# A nanobody against PRTRC system protein E

The starting design is a nanobody (VHH) that rests its three CDR loops and part of its framework against PRTRC system protein E from Bryobacterales. All structures and effects here come from comparing computed models, not from measurement.

Target sequence: MDLKVYYQKLRETEGAISEPFVVIISLPTPDGGRAGLAAEAPKEVAARMIVNGRARLATEEEAEQFREATARAQRAAEEAALAERIQVTVVTEAEAKKGQGGPQAIRGK

Starting nanobody: QVQLQESGGGLVQPGGSLRLSCAASGSIISTYTVGWYRQPPGKQREWVATIITDTTKQYADSVKGRFAISRDNAKNTVYLQMNDLKPEDTAVYYCNAHRGRSDSWGQGTQVTVSS

Computed backbone of the complex, before any changes:
């Protein structure tokens, strides 16, 4: 891609993103990048990935679904981490169920 | 909520290398989009690099090919390897972790590149 055309597209794409962070959806790439994965990215990153053909902007519905799924996964990870700590450190961590913040989820592959 | 602590800054000659660390506590860093930002003297903070997954990384044009962002999940830490450092890389470097409504920043680490 011509560098002048690339930077023009980049500026236009970034300028069209009003939020500092947006949800993007990955696209299939020749190097085997996985398609259909949602992620939240700063607008600078989103613009670059869109112009390079690696991602697209999520629709409003997709973004809402991603953020709801992320919140759900975070709560599930907090529960699992508590269960693991209780199982490993039963004597000293009997009160770990108070649910102090700190999600420990790893999103699935 | 995640707490972030940067380290690894310092004084270095042009052409030198530094590795910055962003150690996370209170949450699992791999569930966040993590970025490095820098504020040069007398300038506004600017984006440097972001890691979303181990295979999804992006860099500002001014650092591409010289800087590498990475993550060590066992240490709950994100790194910025900075090679071929130049005087214009002089700045306070900040780590940011963002997930939905959670947006956390470290206190910053100074990087000074001078001859």
């Amino acid at each position: 891609m011509d560098l002048k055309v690339y930077y023009q597209k980049l500026r236009e794409t970034e300028g069209a993103i009003s939020e500092p962070f947006v949800v993007i959806i990955s696209l299939p790439t020749p190097d085997g990048g996985r398609a259909g994965l949602a992620a939240e990215a700063p607008k600078e990153v989103a613009a670059r990935m869109i112009v390079n053909g690696r991602a697209r902007l999520a629709t409003e519905e997709e973004a809402e679904q991603f953020r709801e799924a992320t919140a759900r996964a975070q709560r599930a990870a907090e529960e699992a981490a508590l269960a693991e700590r209780i199982q490993v450190t039963v004597v000293t961590e009997a009160e770990a169920k108070k649910g102090q913040g700190g999600p420990q989820a790893i999103r699935g592959k | 909520q995640v707490q972030l602590q940067e380290s690894g800054g310092g004084l270095v000659q042009p052409g030198g290398s530094l590795r910055l660390s962003c150690a996370a506590s209170g949450s699992i860093i791999s569930t966040y989009t993590v970025g490095w930002y820098r504020q040069p003297p007398g300038k506004q903070r600017e984006w440097v690099a972001t890691i979303i997954t181990d295979t999804t990384k992006q860099y500002a044009d001014s650092v591409k090919g010289r800087f590498a962002i990475s993550r060590d999940n066992a240490k709950n830490t994100v790194y910025l390897q900075m090679n071929d450092l130049k005087p214009e890389d002089t700045a306070v470097y900040y780590c940011n972790a963002h997930r939905g409504r959670s947006d956390s920043w470290g206190q910053g680490t100074q990087v000074t590149v001078s001859s």

Numbering runs sequentially along each chain, without an antibody scheme. Residues are the nanobody's unless labelled as the target's.

T33, H98 and G100 gather around the target's strand residue E40, with H98 also lying against target F21. W47, T50, T56 and Q58 cover a patch around target V45 and M49. D61 forms a salt bridge with target R48, while R99 reaches the target helix bearing T70 and Q74. Each step mutates the incumbent, the best design so far.

## CDR3 and the neighbouring loops

Step 1, R99H with G100K, is predicted to weaken binding greatly. In the incumbent, R99 hydrogen-bonds to target Q74, and the G100 backbone to target E40. The variant has no reliable pose, so the cause stays open.

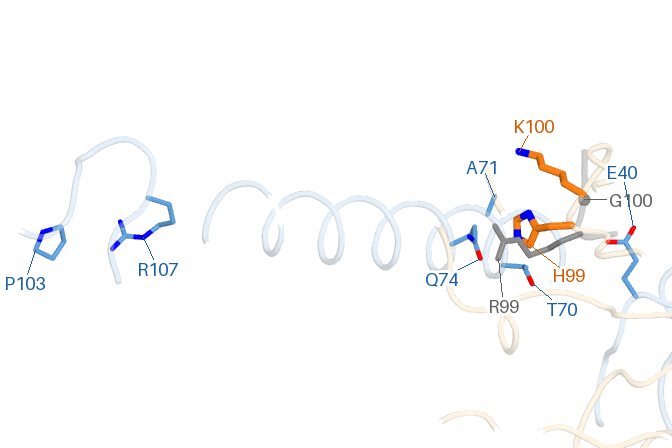
R99H and G100K near target E40, T70 and Q74, with old side chains gray, new ones orange and target residues blue. The close-ups each come from a single predicted structure, whose polar contacts are dashed; the text follows the consensus of the predictions, so the two can differ.

In step 2, N96F alone is predicted to be strongly deleterious. N96 only grazes target F21. A bulky ring may not fit at the base of CDR3, though there is no dependable pose to confirm this.

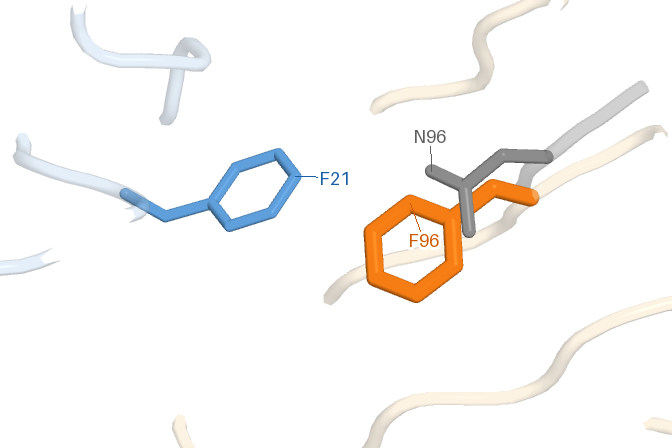
N96F beside target F21.

Step 3, Y59E, is predicted to be neutral. Either side chain only brushes target R48, so the new acid gains no salt bridge. The nanobody shifts, Q58 leaves target M49, and the mutation is not kept.

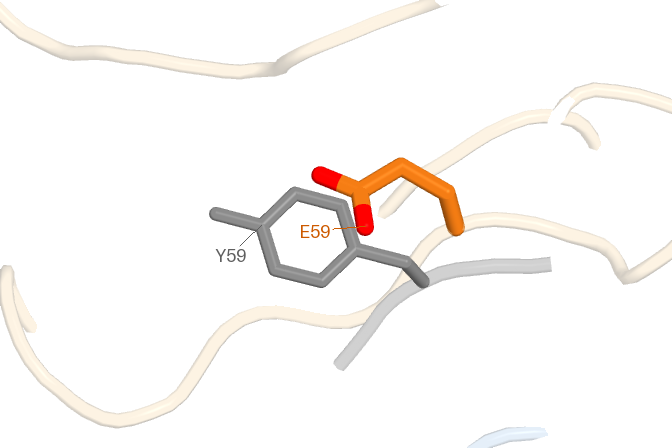
Y59E, with no target residue near enough to draw.

Step 4 combines T31F, T33H and G100Y and is predicted to weaken binding sharply. T31 has no stable partner, but T33 and G100 both hydrogen-bond to target E40. Rings may crowd that site, although the variant cannot be placed with confidence.

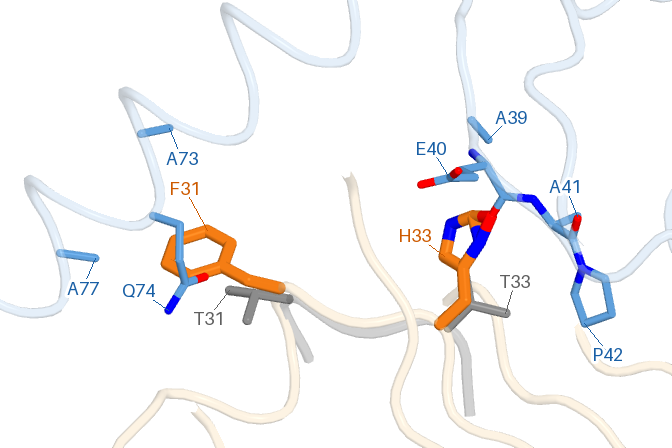
T33H and T31F near target E40, A41 and Q74.

For step 5, T50V, R99E and D103G are together predicted to be highly deleterious. They remove a hydroxyl beside target P42 and V45, reverse a charge beside target T70 and Q74, and delete a side chain skimming target F21. No trustworthy pose emerges to help separate these effects.

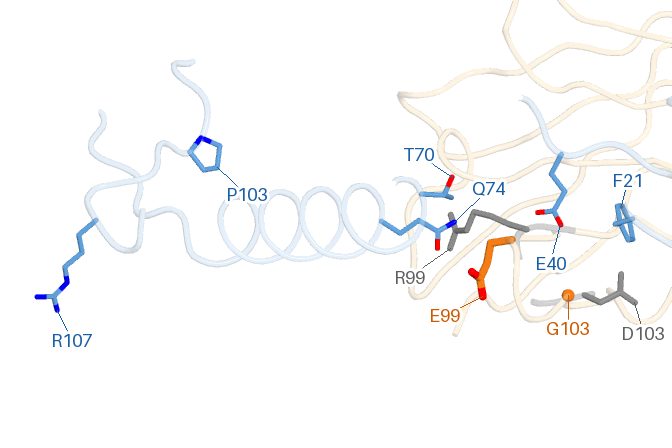
R99E and D103G near target F21, T70 and Q74.

## CDR1 and CDR2 at the margins

Step 6, G26R with S30Q, is predicted to leave binding about the same. Neither original residue holds the target. R26 just reaches target E84 and Q30 finds no partner, so the interface gains little.

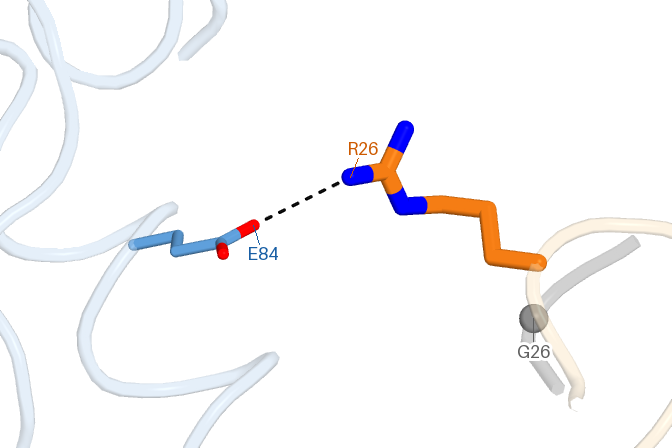
G26R near target E84, with the old binder laid onto the new pose.

Step 7 brings S27V, T56W and R99Y, which are predicted to weaken binding. The tryptophan extends the contact with target M49 to target I24, S26 and A39. Y99 lies against target T70 and Q74, its hydrogen bond going to the former's backbone instead of the latter, while V27 remains unengaged. The pose shifts, and the richer contacts do not explain the loss. The starting design remains the incumbent.

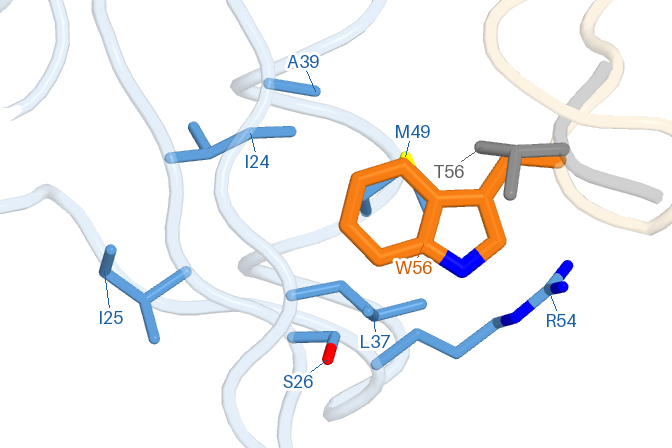
T56W among target I24, S26, A39 and M49.

## Between the target's strands and helices

Step 8 brings I28T, Y59N and G100L, which are predicted to strengthen binding. L100 keeps the backbone hydrogen bond to target E40 and adds nonpolar contact with target F66, R67 and T70. T28 and N59 make no lasting contact. The nanobody resettles, bringing I52 against target I24 and taking W47 off target E44, among other exchanges. Leucine is a plausible contributor, but its effect is not isolated here. All three mutations carry forward.

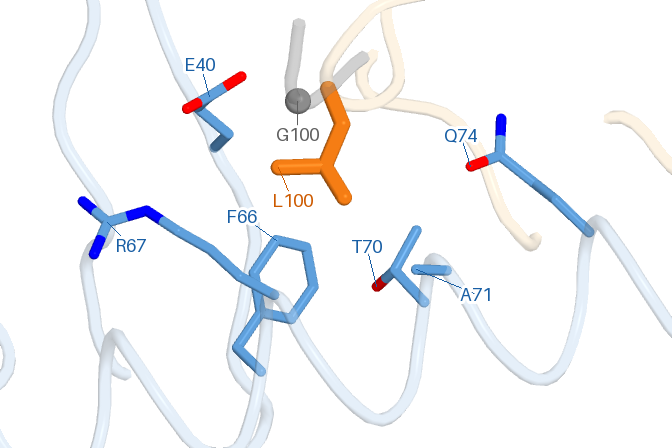
G100L near target E40, F66, R67 and T70.

In step 9, H98F with L100M is predicted to be strongly deleterious. Phenylalanine still meets target F21 and E40 but cannot supply histidine's hydrogen bond to the latter. M100 lies along target T70, A71 and Q74 and loses its backbone bond to target E40. R101 also approaches the like-charged target R67. Lost polar pairing and repulsion may both contribute.

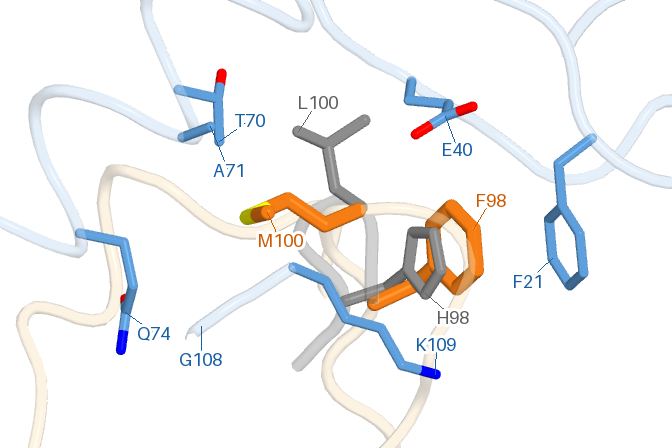
L100M and H98F near target F21, E40, T70 and Q74.

Step 10, I52L with R99G, is predicted to be beneficial. Residue 52 keeps target A39 and trades target I24 and M49 for target A41, while residue 99 gives up target T70. In the shifted pose, Q1 and T31 make backbone hydrogen bonds to target E78 and Q74 respectively, and Y32 meets target Q74. Removing the long arginine may let CDR1 approach the helix. Both mutations join the incumbent.

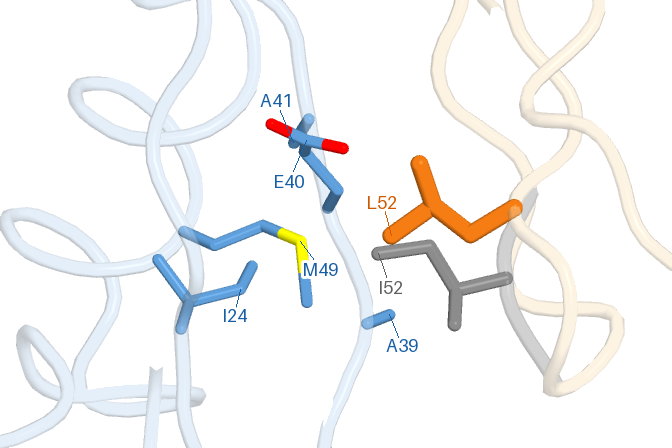
I52L among target I24, A39, A41 and M49.

Step 11 tries L52K, N59Q and H98S, and binding is predicted to weaken greatly. Lysine puts a charge where leucine covers target A39 and A41, and serine removes the ring lying on target F21 and E40. Either seems costlier than altering N59, which merely grazes target R48, but the variant yields no convincing pose.

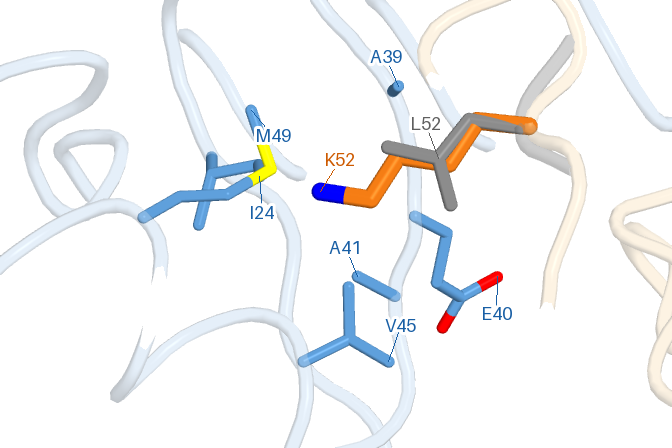
L52K near target A39, A41 and V45, with the variant laid onto the earlier design's pose.

## CDR3 along the target helix

In step 12, R101Q is predicted to be neutral. The arginine only skims target E78 and glutamine has no regular partner, so there seems little to lose in this pose. R101 stays.

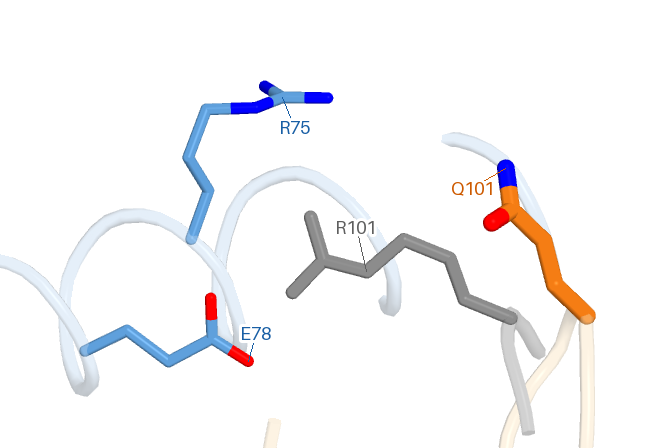
R101Q near target R75 and E78.

Step 13, the reversion L100G, is predicted to strengthen binding. Leucine's packing against target R67, T70 and A71 fades to light contact, and Q58 leaves target M49. In return, R101 forms a salt bridge with target E64 and W47 regains target E44. With G99 now present, a second glycine may free the loop to reposition R101. The reversion is kept: a residue that arrives in a beneficial step is still worth retesting.

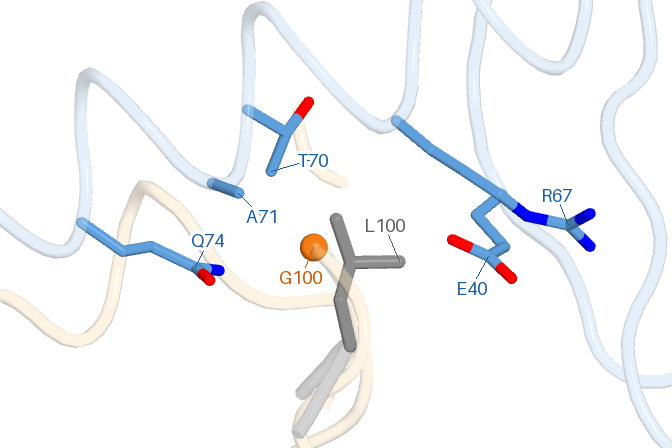
L100G near target E40, R67, T70 and A71.

Step 14 combines L52I, R101G and D103N and is predicted to be highly deleterious. Isoleucine keeps target A39 and A41 but misses target V45, which leucine now reaches. G101 forfeits the salt bridge to target E64, and N103 loses a faint contact with target F21. The bridge is a likely cost, though the effects cannot be separated.

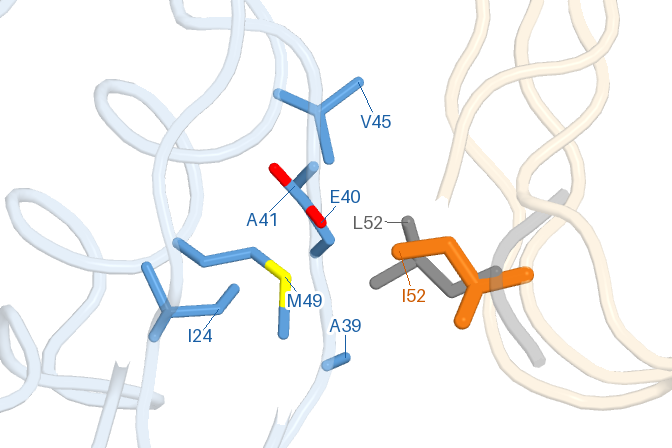
L52I near target A39, A41 and V45.

## CDR1 and the rest of the binding face

With S27D, N59F and H98L, step 15 is predicted to weaken binding severely. S27 sits loosely near target E78, where an acid could be repelled, and N59 hardly meets target R48. Leucine cannot reproduce the hydrogen bond from H98 to target E40. Without a reliable pose, these explanations remain tentative.

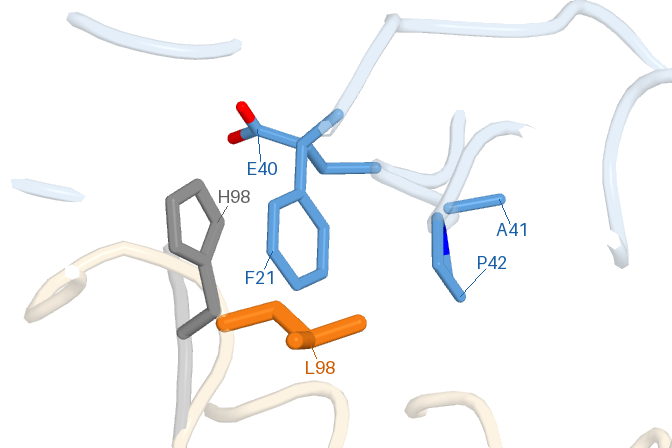
H98L near target F21 and E40, with the variant laid onto the earlier design's pose.

Step 16, made of G26E, T31S and R101I, is predicted to be deleterious. E26 gains a salt bridge with target R85, but residue 31 loses its backbone hydrogen bond to target Q74, and isoleucine cannot pair with target E64. The new peripheral bridge apparently fails to repay those losses.

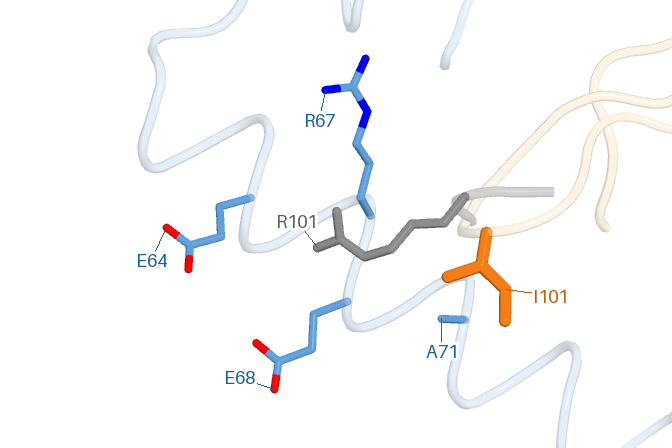
R101I near target E64, R67 and A71.

In step 17, T31Y, Q58T and D103W are predicted to be neutral overall. Y31 retains the backbone bond to target Q74 and adds packing on target A73, Q74 and A77. T58 still meets target V45, W103 finds no partner, and H98 loses its hydrogen bond to target E40. Gains and losses may cancel, and the incumbent stands.

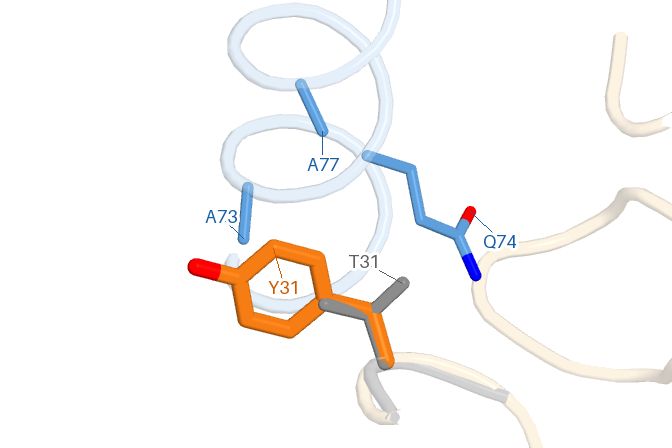
T31Y beside target A73, Q74 and A77.

## The whole interface

The best design comes from step 13. It carries I28T, I52L, Y59N and R99G, has a confidently modelled interface, and is predicted to bind far more strongly than the start.

Final nanobody: QVQLQESGGGLVQPGGSLRLSCAASGSTISTYTVGWYRQPPGKQREWVATILTDTTKQNADSVKGRFAISRDNAKNTVYLQMNDLKPEDTAVYYCNAHGGRSDSWGQGTQVTVSS

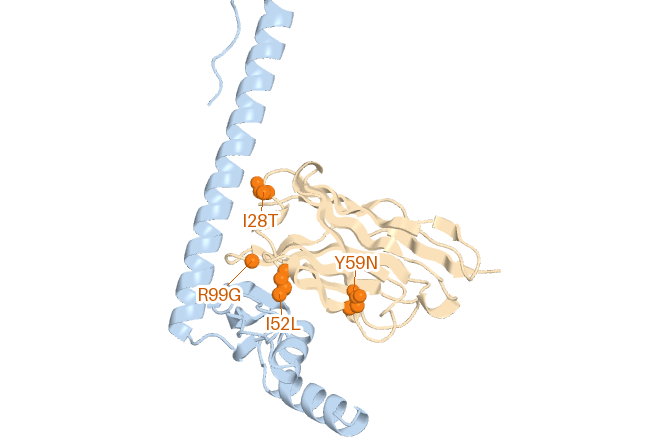
The final complex, with the target pale blue, the binder pale orange and side chains that differ from the start as orange spheres.

The predictions favor a binder that holds target E40 with a small polar T33 and with H98, whose ring also covers target F21. Every replacement of these two fares badly, though always alongside other mutations. The largely nonpolar patch of target A39, A41, V45 and M49 suits leucine at 52, supported by W47, T50, T56 and Q58. An acid at 61 pairs with target R48, and an arginine at 101 with target E64.

Along the target helix, the predictions favor glycines at 99 and 100, with backbone hydrogen bonds from positions 31 and 99 to target Q74 and from position 1 to target E78. They disfavor phenylalanine at 96 and, less certainly, a charge at 52 or the loss of R101 once its salt bridge has formed. Adding bulky side chains for extra contact does not reliably improve predicted binding.